The target was the sporulation transcriptional regulator SpoIIID.

Target sequence: MHDYIKERTIKMGRYVVETRKTVRTIAREFGVSKSTVHKDLTERLPEINPELSEQVKHVLDYHKSIRHLRGGAATKVKYEKDKQSFETEPSL

Starting nanobody: QLQLVESGGGLVQAGGSMRLSCAASRNIENFHMGWHRQAPGKQRELVAKIGLVRIDYADSVKGRFTISRDNTKNTVYLQMNSLKVEDTAVYYCAAGNFPNSWTYWGQGTQVTVSS

The two are predicted to dock like this:
Amino acid sequence: MHDYIKERTIKMGRYVVETRKTVRTIAREFGVSKSTVHKDLTERLPEINPELSEQVKHVLDYHKSIRHLRGGAATKVKYEKDKQSFETEPSL
Amino acid sequence: QLQLVESGGGLVQAGGSMRLSCAASRNIENFHMGWHRQAPGKQRELVAKIGLVRIDYADSVKGRFTISRDNTKNTVYLQMNSLKVEDTAVYYCAAGNFPNSWTYWGQGTQVTVSS
């Protein structure tokens, strides 16, 4: 694995954990395709830094778990509550 | 499980400097680390935090305090300069896997700033 890809993958993983941004947003900000982000975070990162990969997986799983809830106004209110709870009390 | 032990506290004159250390029981490169303090009769407050990408400080300590980490020694530091009497508190090291998520806590170290 090229050193710059390894460094990009670690930087991306840290950024995802720190910001909780979606794959779409990460792709735009890093200037790569969504499939490249997915490959970096789910295929490359586990080989580079398994612990960081697990932290990233929690963020990605959270996004998947609320994808079903993003429709409609009532669902949107629930989504915002769950996101706030995740950000304020994930240690509990 | 992560265990945290603070050291370096004590008595210092106003205007002086002090460095606090927080020794962790394992590698901390993937942890959000922070220093909190609690003065007698007051609520505990975040003083400084160092995440995976960002460093942030309370307004009351900006320009005077510096948080840093040495992942090879599993240690976080708080350099405190230009100390004031109002900085007197028990200082706690804290850690979590996500921003502002403080799961693990040390027992604290007393910092007393005398005039």
């Amino acid at each position: 694995m090229h050193d710059y890809i390894k460094e990009r993958t670690i930087k991306m993983g840290r950024y995802v954990v720190e910001t909780r941004k979606t794959v779409r947003t990460i792709a735009r900000e890093f200037g790569v395709s969504k499939s490249t982000v997915h490959k970096d975070l789910t295929e490359r990162l586990p080989e580079i830094n398994p612990e960081l990969s697990e932290q990233v997986k929690h963020v990605l799983d959270y996004h998947k778990s609320i994808r079903h809830l993003r429709g409609g106004a009532a669902t949107k209110v629930k989504y915002e509550k769950d996101k706030q709870s995740f950000e304020t009390e994930p240690s509990l | 499980q992560l265990q945290l032990v603070e050291s370096g506290g004590g008595l210092v004159q106003a205007g002086g400097s002090m460095r606090l250390s927080c020794a962790a029981s394992r590698n901390i490169e993937n942890f959000h680390m922070g220093w909190h303090r609690q003065a007698p009769g007051k609520q505990r407050e975040l003083v400084a935090k160092i995440g995976l990408v960002r460093i942030d400080y309370a307004d009351s300590v900006k320009g005077r305090f510096t948080i840093s980490r040495d992942n090879t020694k599993n240690t976080v530091y708080l350099q405190m300069n230009s100390l004031k009497v109002e900085d007197t508190a028990v200082y706690y090291c804290a850690a979590g896997n996500f921003p502002n998520s403080w799961t693990y806590w040390g027992q604290g170290t007393q910092v007393t700033v005398s005039s």

Every structure and every verdict on binding here came from computation, not from experiment.

The first mutant, H32F with F98Y (numbered sequentially along the chain), ranked far worse than the starting design. The nanobody's His32, in CDR1, had hydrogen-bonded to target Glu18, while Phe98, in CDR3, had rested against target Val17, Gln55, His58 and Pro90. Phenylalanine cannot make that hydrogen bond, and tyrosine brings a hydroxyl to a partly apolar surface. The mutant could not be placed reliably, so either change might have been responsible.

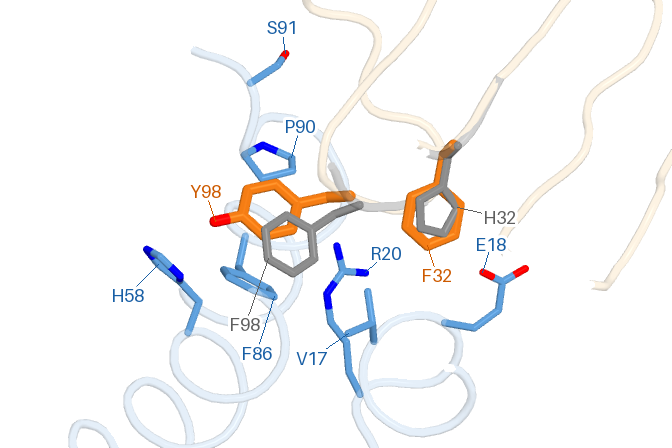
F98Y and H32F overlaid on the earlier pose near target Val17, Glu18 and His58, with old side chains gray, new ones orange and target residues blue. Throughout, dashed lines are the polar contacts of just the one model drawn; a bond that most other predictions lack is treated as absent in the text.

With N30D, L52M and W102Y, computed binding went down sharply, and the starting design remained the incumbent. Binder Asn30 had hydrogen-bonded to target Asn49 and Glu51, so aspartate would probably have put two negative charges side by side. The binder's Leu52, in CDR2, had leaned on target Arg14 and Val17, whereas Trp102 had no lasting contact. No convincing complex emerged to test the repulsion idea.

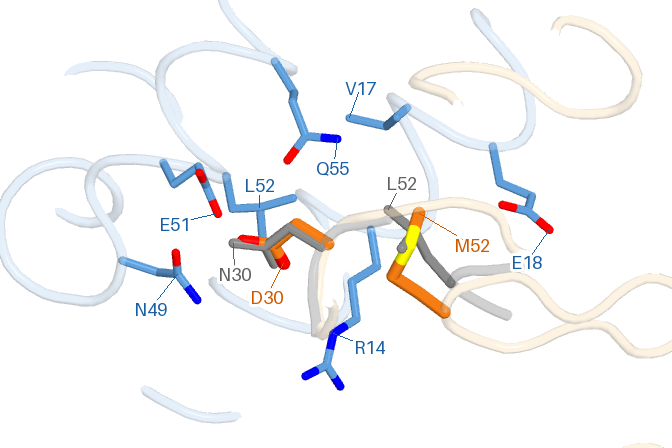
N30D and L52M on the earlier pose, with target Arg14, Val17, Asn49 and Glu51.

V53I and N97R made the nanobody more likely to bind, by the model, and this mutant became the incumbent. Val53 had touched only target Glu18, but isoleucine also reached Arg14 and Tyr15, and a backbone hydrogen bond to Glu18 appeared. Arg97 kept the backbone hydrogen bond to target Gln55, lay against Gln55 and Leu92, and formed a salt bridge and a backbone hydrogen bond with Glu89. Nearby, Phe98 picked up target Val59 and Pro99 picked up target Arg20. Both longer side chains seemed to use surface their predecessors had missed, though their contributions could not be separated.

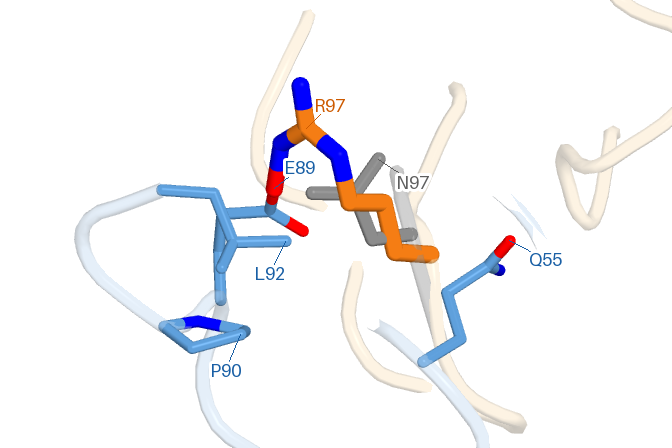
N97R with target Gln55, Glu89 and Leu92.

The combination of N30S, I53M and P99E ranked far below the new incumbent. It gave no trustworthy structure, leaving only the old contacts to reason from. Serine may have been too short for Asn30's hydrogen bonds, and methionine too flexible to replace Ile53 against the target helix. Pro99 had sat on target Glu18 and Arg20, where glutamate would meet both like and opposite charges while loosening CDR3.

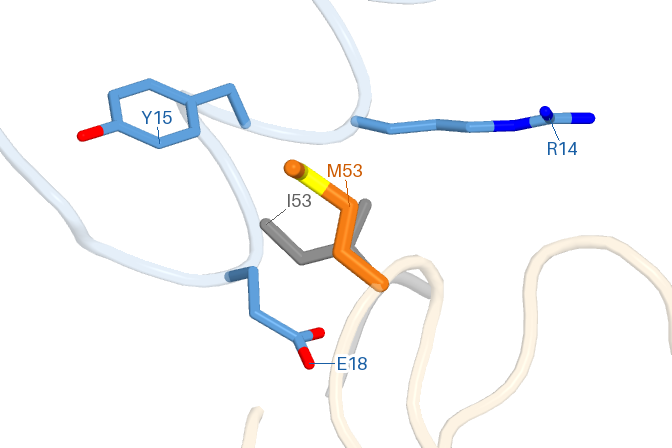
I53M superposed on the earlier pose beside target Arg14, Tyr15 and Glu18.

Computed binding also fell steeply with F98Q, S101N and Y104H, and the model settled on no clear orientation. Phe98 had covered target Val17, Gln55, His58, Val59 and Pro90, a patch for which polar glutamine seemed a poor match. Ser101 had hydrogen-bonded to the target backbone at Glu87 and Glu89, while Tyr104 had only grazed Glu89. Losing the ring at 98 was a plausible cause, but it was not isolated.

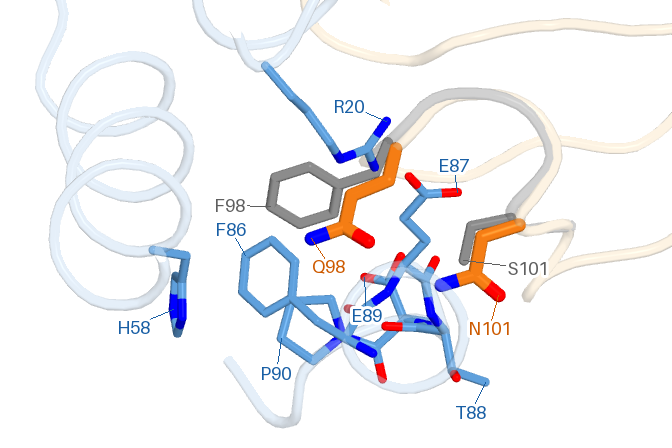
F98Q and S101N on the earlier pose, with target His58, Glu87, Glu89 and Pro90.

A mutant carrying I53M and T103S was far less likely to bind, by the model, and its placement was uncertain. Both mutations removed a beta-branched side chain: Ile53 had fitted against target Arg14, Tyr15 and Glu18, and Thr103 had both touched and hydrogen-bonded to target Glu89. More mobile replacements might have held those contacts less well, although the size of the drop was not obvious from such modest substitutions.

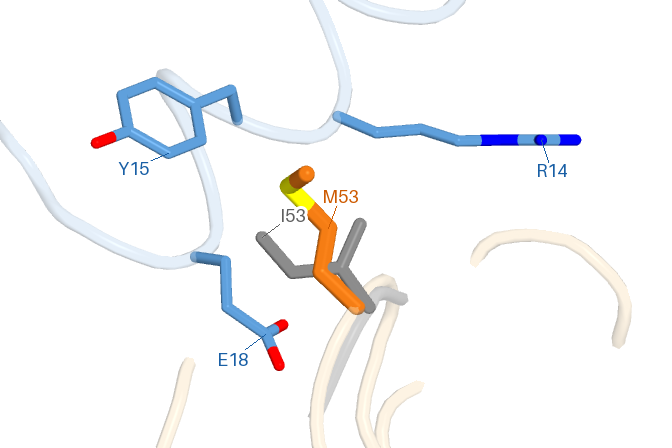
I53M laid over the earlier pose next to target Arg14, Tyr15 and Glu18.

N30R, L52P and I53R together ranked far worse, with no dependable complex. Binder Leu52 and Ile53 had each made a backbone hydrogen bond with target Glu18. Proline lacks an amide hydrogen and restricts the backbone, so it could have disrupted this arrangement. Arginine at 53 would have approached the like-charged target Arg14, and at 30 it was probably too long to reproduce the asparagine's bonds.

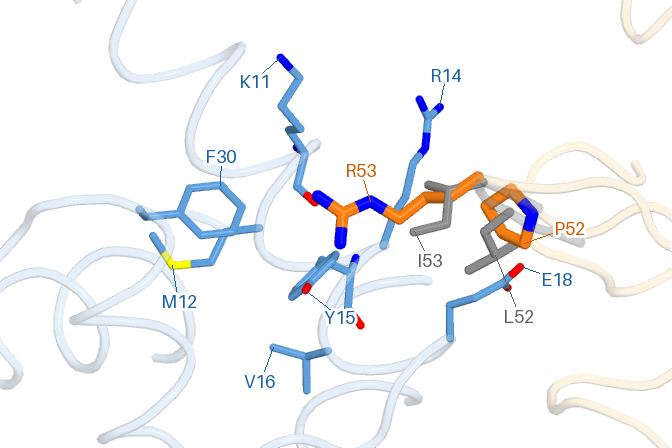
I53R and L52P on the earlier pose, facing target Arg14, Tyr15 and Glu18.

Pairing E29D with the reversion R97N sent computed binding far down. Glu29 had hydrogen-bonded to target Asn49, but the shorter aspartate found no stable partner. Asn97 retained the backbone bond to target Gln55 while giving up the arginine's packing and its salt bridge with Glu89, and Pro99 lost target Arg20. Side-chain reach may therefore have mattered at either position, or both.

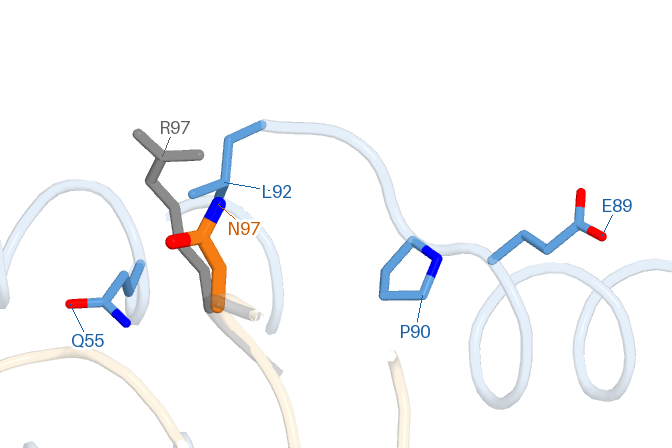
R97N with target Gln55, Glu89 and Leu92.

The model judged N30D, I53M and S101T much less likely to bind than the incumbent and could not place the mutant with confidence. Aspartate would again have faced target Glu51, and methionine again replaced the branched residue beside target Tyr15. Threonine preserved the hydroxyl of Ser101, though its methyl group might have crowded the target backbone around Glu87 and Glu89.

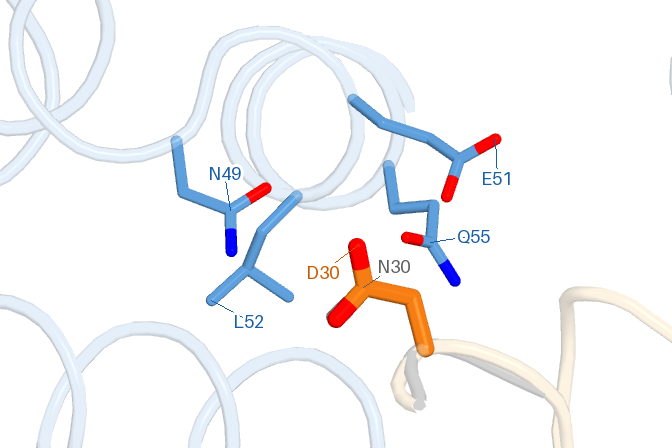
N30D overlaid on the earlier pose near target Asn49, Glu51 and Gln55.

G51N with G96R ranked far worse and yielded no credible binding mode. These binder glycines had only brushed the target, Gly51 at Glu18 and Gly96 at Glu89, so lost contacts explained little. Glycine fits tight spaces and unusual backbone angles, and adding side chains may have distorted CDR2 or CDR3.

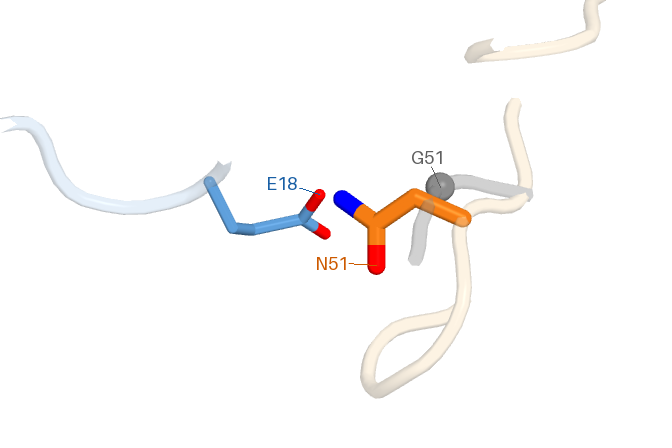
G51N on the earlier pose beside target Glu18.

With F98Y, N100D and S101D, computed binding went up, and all three mutations passed into the incumbent. The nanobody shifted on the target. Tyr98 kept target Val17, Gln55 and His58 but left Val59 and Pro90. Neither aspartate held a persistent contact, so Ser101's hydrogen bonds were gone. Meanwhile, binder Arg54 gained a hydrogen bond to the backbone of target Glu18, and Arg97 now paired with target Glu51. The mutated residues' own contacts did not explain the gain, which may have come from the repositioning.

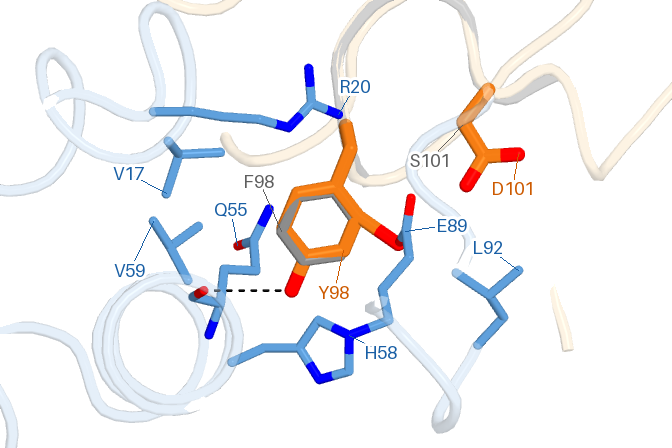
F98Y and S101D with target Val17, Gln55, His58 and Glu89.

Y98H and P99L ranked far worse than this incumbent. The pose moved, and the smaller, more polar His98 held only target His58, losing Val17 and Gln55. Where Pro99 had rested on target Glu18, leucine merely skimmed Val17 and Glu18. This suggested that CDR3 benefited from a larger ring, a stiff neighbour to present it, or both.

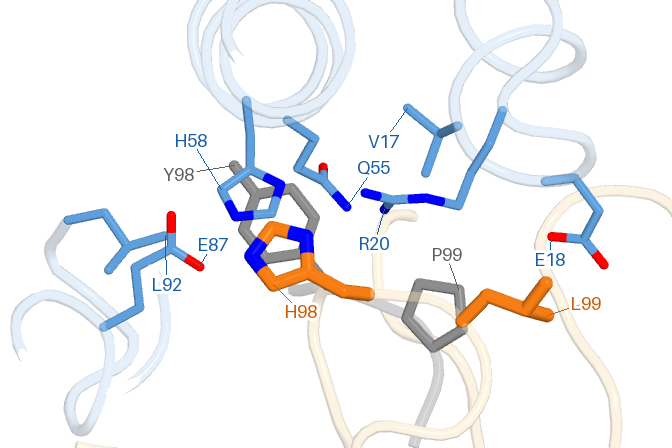
Y98H and P99L with target Val17, Glu18, Gln55 and His58.

Introducing N30D, R97N and P99G lowered computed binding greatly and left the complex unresolved. Asn30 and Arg97 had both engaged target Glu51, by a hydrogen bond and a salt bridge respectively. The mutations would have removed a positive charge from that carboxylate and set a negative one beside it. Glycine at 99 would also have sacrificed the proline's rigidity and its contact with target Glu18.

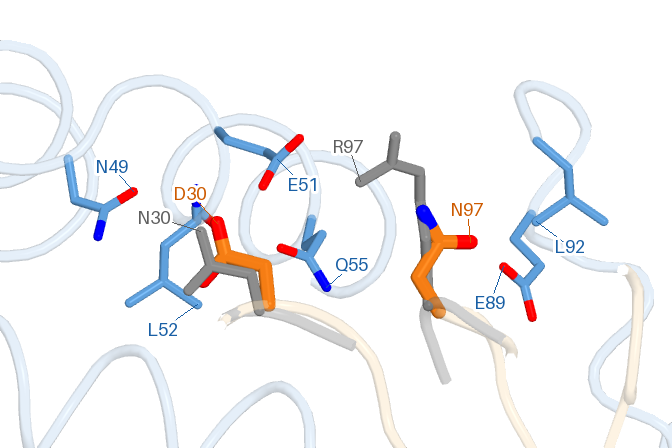
N30D and R97N superposed on the earlier pose, with target Asn49, Glu51 and Gln55.

N30P plus P99E was far less likely to bind, by the model, which offered no reliable geometry. Proline at 30 could not supply the side-chain hydrogen bonds to target Asn49 and Glu51, and might have bent CDR1. Glutamate at 99 would have stood near target Glu18, making repulsion another reasonable suspect.

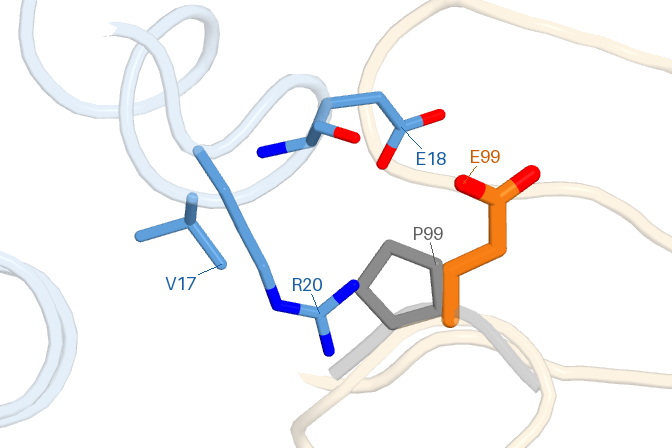
P99E on the earlier pose near target Val17, Glu18 and Arg20.

The mutant with H32F, R54Q and Y98F ranked better and took over as the incumbent. In a shifted pose, Phe32 traded the histidine's hydrogen bond for packing against target Val17 and Glu18. Gln54 kept its packing and one backbone hydrogen bond with Glu18, though the arginine's additional bond was lost. Phe98 regained target Val59. Better apolar coverage around target Val17 was a plausible explanation. H32F had also been in the poorly ranked first mutant, alongside Tyr98, so its effect probably depended on the surrounding residues.

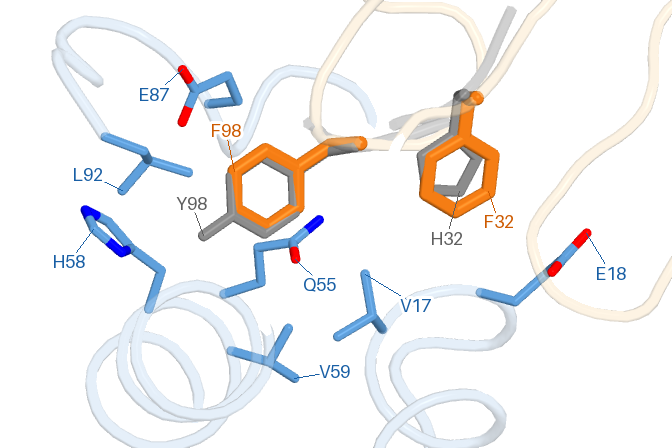
Y98F and H32F with target Val17, Glu18, His58 and Val59.

Computed binding dropped a long way with E29Y, I53V and D101M, and no well-defined complex was predicted. Tyrosine put a bulky ring where Glu29 had hydrogen-bonded to target Asn49, and valine probably gave up Ile53's reach to target Tyr15. Asp101 had made only glancing contact with target Glu87, so any effect of replacing it was harder to read.

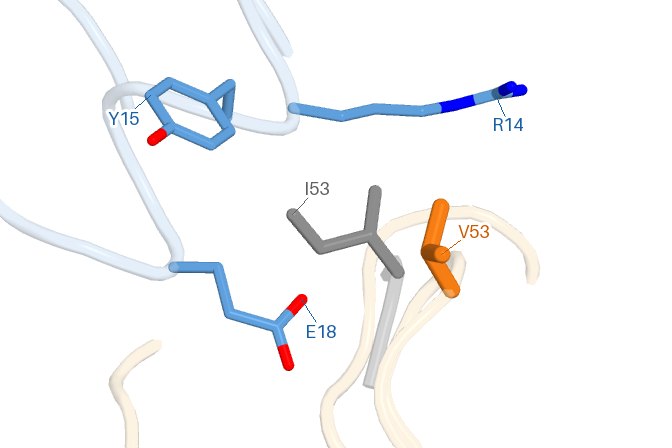
I53V laid over the earlier pose beside target Arg14, Tyr15 and Glu18.

N30S with R97L ranked worse, though less drastically, and the incumbent stood. Both positions kept their backbone hydrogen bonds to target Gln55. Ser30 touched target Glu51 but lost the hydrogen bonds to it and to Asn49, while Leu97 lay against target Gln55 and Pro90 without the salt bridge to Glu51. Binder Glu29 left target Asn49 for a salt bridge with Arg14, which apparently did not make up the difference.

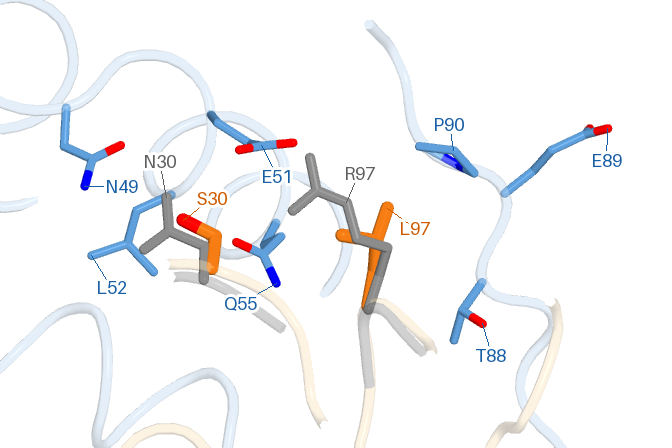
R97L and N30S with target Asn49, Glu51, Gln55 and Pro90.

The best design overall therefore carried H32F, V53I, R54Q, N97R, N100D and S101D, with position 98 back at phenylalanine. It ranked far better than the starting nanobody, and its interface was predicted with confidence.

Final sequence: QLQLVESGGGLVQAGGSMRLSCAASRNIENFFMGWHRQAPGKQRELVAKIGLIQIDYADSVKGRFTISRDNTKNTVYLQMNSLKVEDTAVYYCAAGRFPDDWTYWGQGTQVTVSS

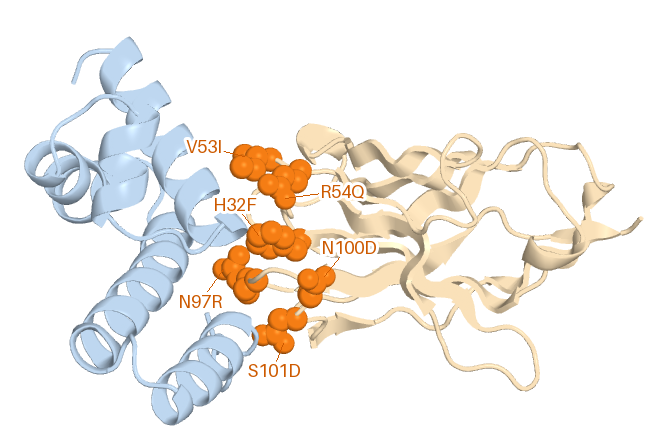
The whole final complex, with the target pale blue, the binder pale orange and side chains that differ from the start as orange spheres.

Taken together, the predictions favored a binder that gripped two helical stretches of SpoIIID. On the stretch from target Arg14 to Glu18, they favored backbone hydrogen bonds from binder positions 52 to 54 to Glu18, with leucine at 52 and isoleucine at 53 for packing. Phenylalanine at 32 suited the final setting, as did a rigid proline at 99. Around target Asn49, Glu51 and Gln55, the preference was polar: glutamate at 29, a neutral asparagine at 30, and arginines at 26 and 97 to pair with Glu51. A six-membered aromatic ring at 98 bridged the two stretches, with phenylalanine spanning target Val17 to Val59.

The predictions disfavored designs with an acid at 30 or 99, near the target's glutamates, or with a shorter, uncharged residue at 97 or a smaller polar one at 98. Methionine or arginine at 53, proline at 30 or 52, and replacement of the glycines at 51 and 96 also appeared only in poorly ranked designs. Because every mutant combined mutations, each of these preferences remained an inference about residues acting together.